Student: The target is a reactive intermediate/imine deaminase from a Marinimicrobia bacterium: MKRPLSNKTNIPLGPYSQYICSDNYVFTSGQIGINPSSGKLINNNFDDQLLQILENISKLLEESGSSFNKIIKITIYLTDLSNFNELNSILSMFYENKDFDNLPARSTVQVSRLPKDALIEIDVVAKL

The starting binder is a nanobody: QVQLVESGGGLVQPGGSLRLSCAASGFTSGIVPMAWFRQAPGKEREGVSWLNPLSGSATYVDSVKDRFTISRHNANNTVYLQMNMLKPEDTAIYYCAATDLKKRPRGNYQPNYWGQGTQVTVSS

Here is the predicted structure of the unmutated complex.
Amino acid sequence: MKRPLSNKTNIPLGPYSQYICSDNYVFTSGQIGINPSSGKLINNNFDDQLLQILENISKLLEESGSSFNKIIKITIYLTDLSNFNELNSILSMFYENKDFDNLPARSTVQVSRLPKDALIEIDVVAKL
Amino acid sequence: QVQLVESGGGLVQPGGSLRLSCAASGFTSGIVPMAWFRQAPGKEREGVSWLNPLSGSATYVDSVKDRFTISRHNANNTVYLQMNMLKPEDTAIYYCAATDLKKRPRGNYQPNYWGQGTQVTVSS
């Protein structure tokens, strides 16, 4: 099992690894919209938090030897499902123009509250 | 101020090659989707190639697959389109386009910044 040895990623908020590599897969921890320079939530805007999460996940995957286009499962936690269509609109820009054969499996659910009062949290499973 | 500056167009014989460049500056986001579009005389503008800013993966319209290659040079923040085995039907004005995700209307993916275009003409 491989753990990060780099400080290119955010410092964990608690006792967990940012990602684990096992059996040709990468499993990330849940990511919220933390600005890596400040260590704090980037702001209270849904779009900005989502974009920050995607950048952070991309960096974690690169560090592990994977990449964004190797994601096979994405799990999304929202505090307000009214953002579902905006979530889809932003994610669609990164799935290479409607190539449905390359889309990850996905779950999207509403939760009562997220760490740091974030609006969205995402974890992924990707192939190495 | 966001700016997209294209270069590299010109006149070339069938079977020839050209390399287009798009120098991008003034973006505030670290994630900037960038693409090449083209508009042939009398036709609607069409997408040619896209570069995924998160994965680095490239996508192409079927008519240019295996002939065109999009790439990005991060140090210069420049996107390139290498066009090989050019055909007369590739004659068009080629546009560089980008989306500033922090400044777009919600629900809208369309590019919100465009270059002025560079002419590519393929004829003998």
């Amino acid at each position: 099992m491989k753990r990060p040895l780099s400080n290119k990623t955010n410092i964990p908020l608690g006792p967990y690894s940012q990602y684990i590599c096992s059996d040709n897969y990468v499993f990330t921890s849940g990511q919220i919209g933390i600005n890596p320079s400040s260590g704090k939530l980037i702001n209270n805007n849904f779009d900005d938090q989502l974009l920050q999460i995607l950048e952070n996940i991309s960096k974690l995957l690169e560090e592990s030897g994977s990449s964004f286009n190797k994601i096979i499962k994405i799990t999304i936690y929202l505090t307000d499902l009214s953002n579902f269509n905006e979530l889809n609109s932003i994610l669609s820009m990164f799935y290479e123009n409607k190539d449905f054969d390359n889309l990850p499996a996905r779950s999207t659910v509403q939760v009562s509250r997220l760490p740091k009062d974030a609006l969205i949290e995402i974890d992924v499973v990707a192939k190495l | 101020q966001v700016q997209l500056v294209e270069s590299g167009g010109g006149l070339v014989q069938p079977g020839g090659s050209l390399r287009l460049s798009c120098a991008a500056s003034g973006f505030t986001s670290g994630i900037v989707p960038m693409a090449w579009f083209r508009q042939a005389p009398g036709k609607e503008r069409e997408g040619v190639s896209w570069l995924n800013p998160l994965s680095g993966s490239a996508t192409y319209v079927d008519s240019v697959k295996d002939r065109f290659t999009i790439s990005r040079h991060n140090a210069n923040n420049t996107v390139y389109l290498q066009m090989n085995m050019l055909k007369p039907e590739d004659t068009a004005i080629y546009y560089c386009a980008a989306t500033d995700l922090k400044k777009r209307p919600r629900g809208n993916y369309q590019p919100n910044y465009w270059g002025q275009g560079t002419q590519v003409t393929v004829s003998s």

Where do they meet?

Tutor: At a mostly helical site, where target Leu51, Leu54, Phe68, Met93 and Phe94 offer hydrophobic surface alongside acidic Asp47, Asp48, Glu55 and Glu86. All structures and outcomes here are computed estimates, not measurements. Numbering runs sequentially along each chain, without an antibody scheme.

Student: What does Ser55→Ile/Tyr109→Arg do to the binder?

Tutor: Ser55 in CDR2 rests against target Asn69, and Tyr109 in CDR3 against target Met93. The pair is predicted to be neutral. Ile55 adds contact with target Phe68, while Arg109 trades Met93 for a hydrogen bond to target Ser92 and a salt bridge to Glu96. Gains and losses may cancel.

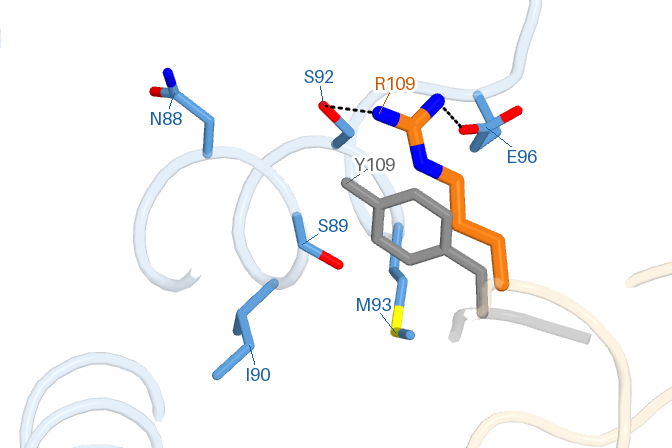
Tyr109→Arg (old side chain gray, new orange), with target residues including Ser92, Met93 and Glu96 in blue. Each close-up shows one of several predicted models, with close polar atoms joined by dashes; only those that persist from model to model count as bonds in the text.

Student: And Arg106→Lys?

Tutor: This CDR3 arginine forms salt bridges with target Asp47 and Glu86 and a hydrogen bond to Asn83. The variant scores level with the start. Lysine merely leans on Glu86, and binder Arg104 gains contact with target Met93. Those polar links may contribute little net benefit.

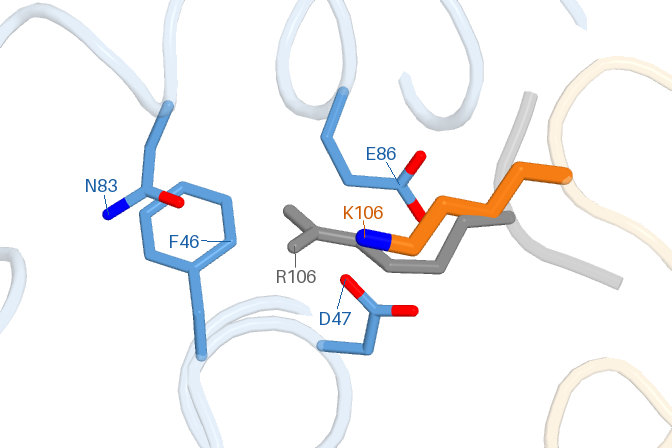
Arg106→Lys beside target Asp47, Asn83 and Glu86.

Student: What about Ser57→Glu?

Tutor: Ser57 in CDR2 hydrogen-bonds to target Asn69. The replacement is expected to make little difference. Glutamate keeps that bond and pairs with target Lys98, perhaps only repaying the cost of taking the charges out of water.

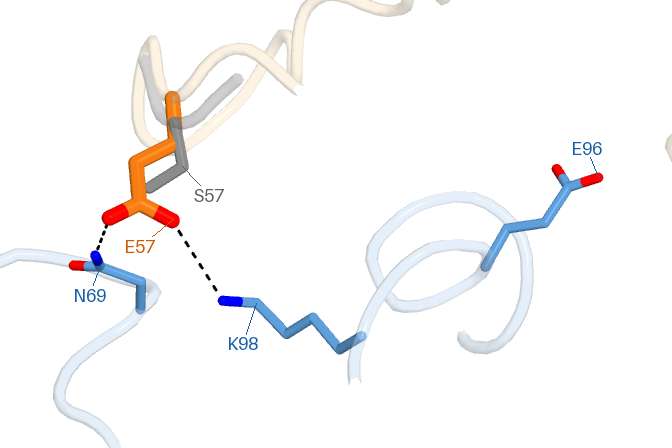
Ser57→Glu with target Asn69, Glu96 and Lys98.

Student: How does Asn52→Asp/Thr59→Ile fare?

Tutor: In CDR2, Asn52 hydrogen-bonds to the backbone of target Phe94, and Thr59 grazes target Glu96 and Asn97. This variant is expected to be a weaker binder. It cannot be placed reliably on the target, so contacts offer no explanation, and either replacement could be responsible.

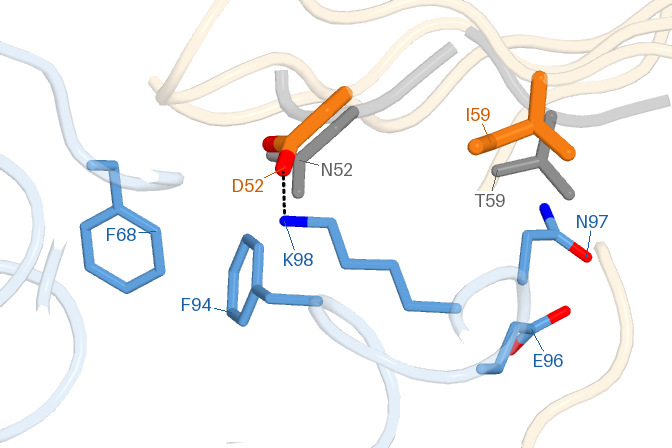
Asn52→Asp/Thr59→Ile with target Phe94, Glu96 and Asn97.

Student: What happens with Lys102→Arg?

Tutor: Lys102 in CDR3 only brushes target Asp48. The variant scores above the start and becomes the incumbent, the design that further replacements build on. Arginine settles against Asp48 in a salt bridge, and binder Arg104 picks up target Met93. Its longer, broader side chain probably reaches the acid more easily.

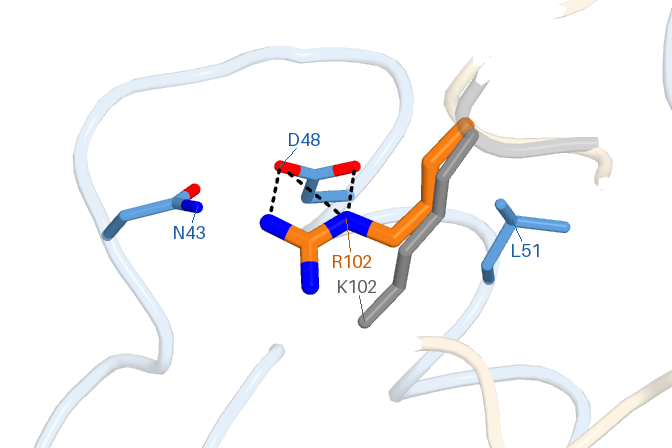
Lys102→Arg near target Asp48 and Leu51.

Student: And Asn52→Thr?

Tutor: Asn52 supplies that bond to the target Phe94 backbone. Threonine is predicted to be neutral, so the incumbent stays. It lies against target Phe94, Tyr95 and Glu96, while contacts elsewhere come and go. Packing may compensate for the missing bond.

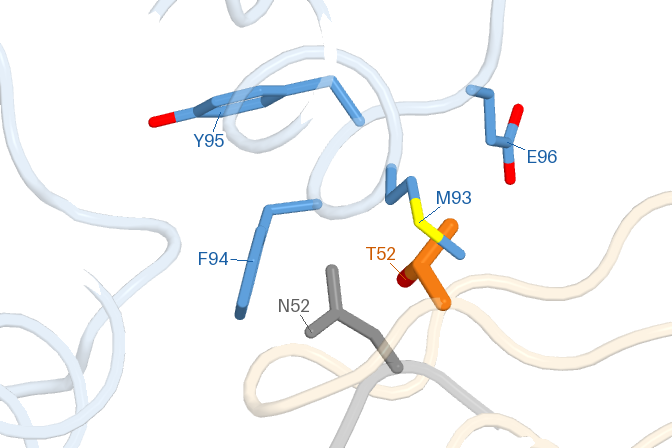
Asn52→Thr beside target Phe94, Tyr95 and Glu96.

Student: What about Pro33→Ile/Leu101→Met?

Tutor: In the incumbent, Pro33 in CDR1 has no consistent partner, while Leu101 in CDR3 touches target Leu51, Met93 and Phe94. The variant is expected to be a much stronger binder, and both replacements are kept. Ile33 reaches Met93 and Phe94, and Met101 retains leucine's partners. Binder Arg102 adds contact with Leu51 and hydrogen bonds to target Gln52 and the Asp48 backbone. Fuller burial of the hydrophobic patch is a likely reason, though neither replacement can be credited alone.

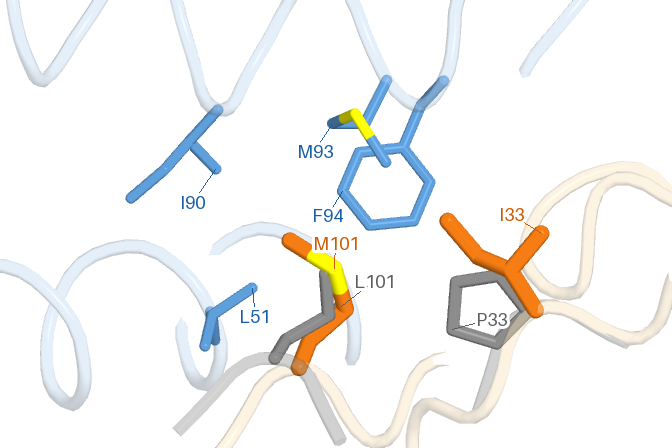
Pro33→Ile/Leu101→Met with target Leu51, Met93 and Phe94.

Student: How about Ile31→His/Ser57→His?

Tutor: Ile31 in CDR1 sits against target Leu51, Glu55 and Phe94, and Ser57 now hydrogen-bonds to target Asn69 and Glu96. The pair scores far below the incumbent. His31 bonds to Glu55 and the Leu51 backbone but leaves Phe94, as does binder Ile33. His57 loses serine's bonds. New polar links apparently cannot offset these losses, though each position's share is unknown.

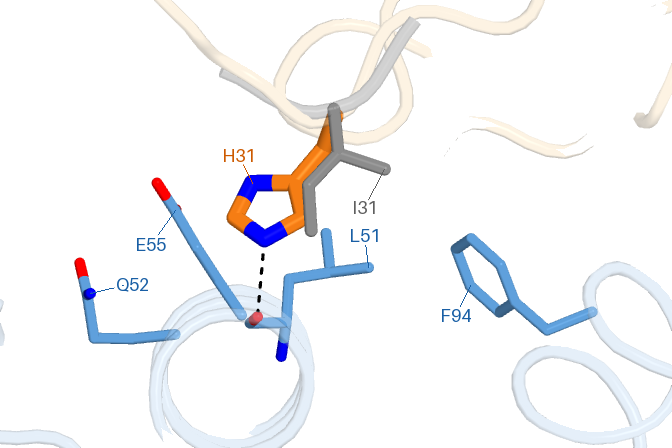
Ile31→His near target Leu51, Glu55 and Phe94.

Student: And Ile31→Val?

Tutor: Isoleucine starts from the same target Leu51, Glu55 and Phe94 contacts. Valine is expected neither to help nor to hurt, and is not adopted. It keeps those partners, so a smaller branched hydrophobe seems sufficient.

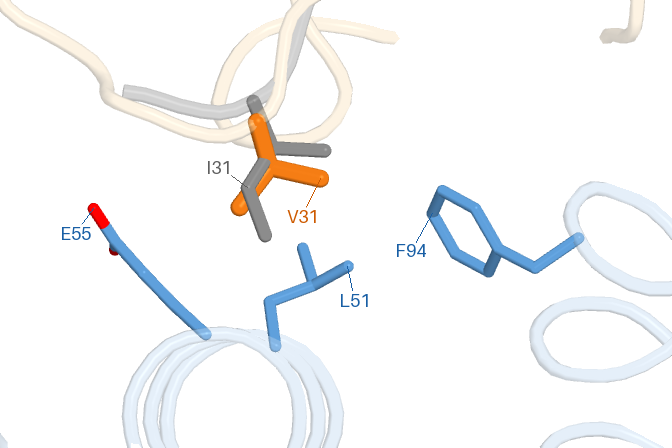
Ile31→Val beside target Leu51, Glu55 and Phe94.

Student: What does Leu54→Ile/Met101→Leu do?

Tutor: Binder Leu54 in CDR2 nestles among the target's own Leu54, Ser58, Phe68 and Phe94, while Met101 covers target Leu51, Met93 and Phe94. The pair is predicted to be strongly deleterious. Leu101 keeps the same partners, but Ile54 stops packing against Ser58, retaining its backbone hydrogen bond there. Binder Ile31 and Ile33 both lose Phe94. Altered side-chain shape at either position may disturb the whole hydrophobic cluster.

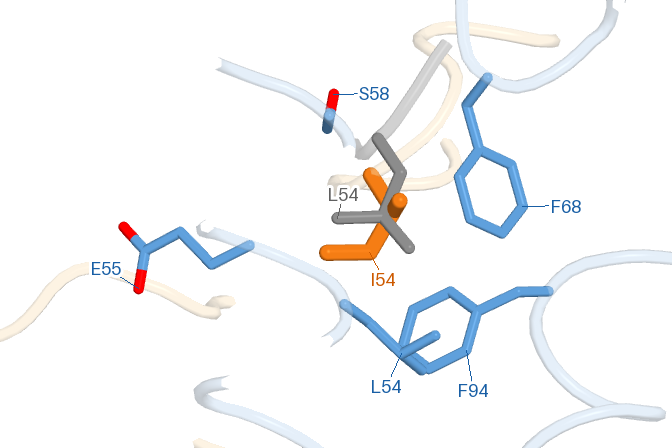
Binder Leu54→Ile among target Leu54, Ser58, Phe68 and Phe94.

Student: And Gly107→Arg?

Tutor: Gly107 in CDR3 hardly reaches target Glu86. The variant scores about even with the incumbent, which stands. Arginine forms a salt bridge with Glu86, possibly redundant because binder Arg104 and Arg106 already engage that acid.

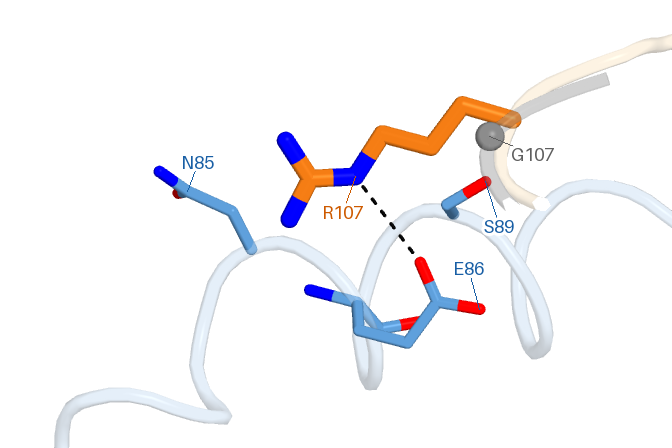
Gly107→Arg near target Asn85, Glu86 and Ser89.

Student: What about Ser57→Gly/Tyr109→Arg?

Tutor: Ser57 bonds to target Asn69 and Glu96, and Tyr109 lies on target Ser89 and Met93. Together the replacements are expected to help, giving a new incumbent. Gly57 just skims target Asp99. Arg109 hydrogen-bonds to target Ser92 while keeping Met93, and binder Arg104 gains a bond to Ser89. In the earlier, neutral pairing Arg109 lost Met93, so its surroundings may matter, or glycine's flexibility may supply the benefit.

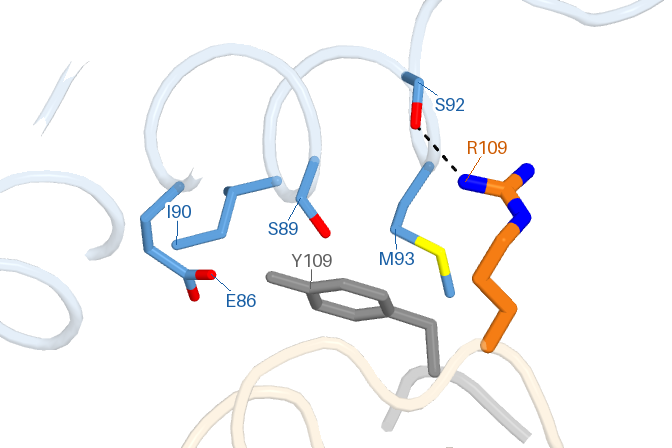
Tyr109→Arg with target Ser89, Ser92 and Met93.

Student: How does Leu54→Asp/Arg106→Leu fare?

Tutor: Binder Leu54 occupies its niche by target Phe68 and Phe94, and Arg106 pairs with target Asp47 and Glu86. The variant is expected to be a far weaker binder, and has no dependable modelled placement. Putting a charge among hydrophobic residues is a plausible cause, but removing arginine's salt bridges could contribute.

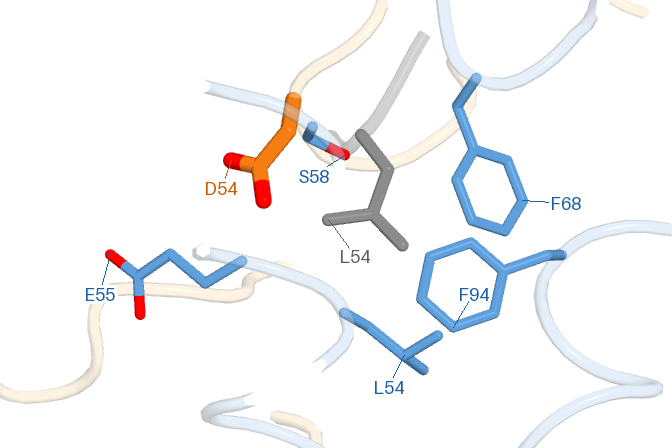
Binder Leu54→Asp with target Leu54, Phe68 and Phe94.

Student: What does Ile31→Val do in this incumbent?

Tutor: Ile31 still touches target Leu51, Glu55 and Phe94. The replacement is again predicted to be neutral, and isoleucine stays. Valine loses Leu51 this time but holds Glu55 and Phe94, suggesting that its contact with Leu51 is dispensable.

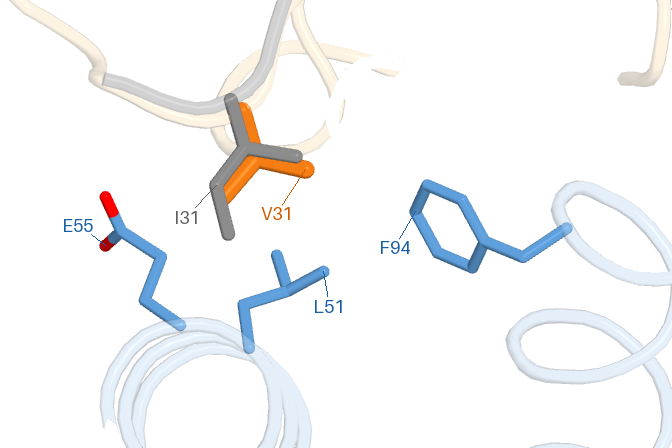
Ile31→Val with target Leu51, Glu55 and Phe94.

Student: And Leu54→Val?

Tutor: The binder's leucine contacts target Leu54, Ser58, Phe68 and Phe94. This replacement alone is expected to hurt greatly. Valine keeps the phenylalanines and the backbone bond to Ser58, but no longer packs against target Leu54 or Ser58. It is probably too short to fill the niche.

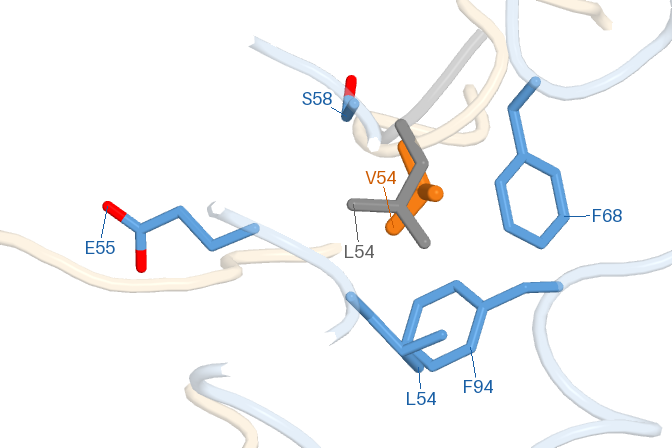
Binder Leu54→Val among target Leu54, Ser58, Phe68 and Phe94.

Student: Which design comes out best overall?

Tutor: The one carrying Pro33→Ile/Ser57→Gly/Leu101→Met/Lys102→Arg/Tyr109→Arg. It scores far above the start, with a confidently predicted interface.

Its sequence is: QVQLVESGGGLVQPGGSLRLSCAASGFTSGIVIMAWFRQAPGKEREGVSWLNPLSGGATYVDSVKDRFTISRHNANNTVYLQMNMLKPEDTAIYYCAATDMRKRPRGNRQPNYWGQGTQVTVSS

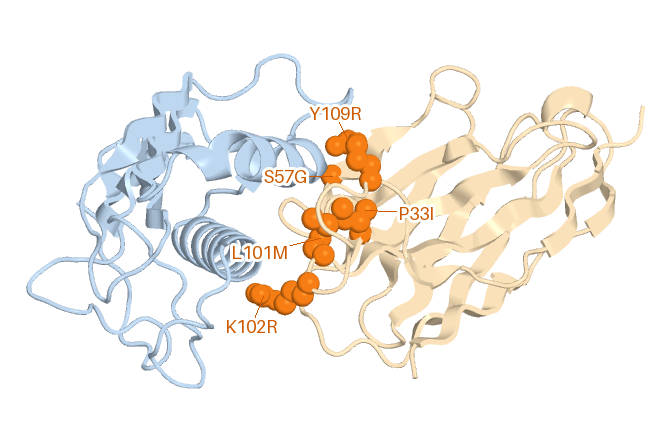
The final complex, with the target pale blue, the binder pale orange and side chains that differ from the start as orange spheres.

Student: So what does this target want from a binder?

Tutor: The predictions favor close hydrophobic packing around target Met93 and Phe94, supplied by binder Ile31, Ile33, Pro53, Leu54 and Met101. Binder position 54 appears to need leucine's reach and shape, whereas 31 also accepts valine. Ile33 and Met101 are supported as a pair.

Around that core, they favor binder Arg102, which ends up hydrogen-bonded to target Gln52 and the Asp48 backbone and paired with Glu55. Binder Gly57 and Arg109 are favored together. Binder Arg104 and Arg106 meet target Glu86, although lysine serves at 106, as threonine does for Asn52.

The predictions argue against shortening binder Leu54 and, on the less certain evidence of paired replacements, against isoleucine or aspartate there, histidines at 31 and 57, and Asp52 with Ile59. Extra salt bridges from positions 57 or 107 bring no expected gain, so preserving the hydrophobic fit comes first.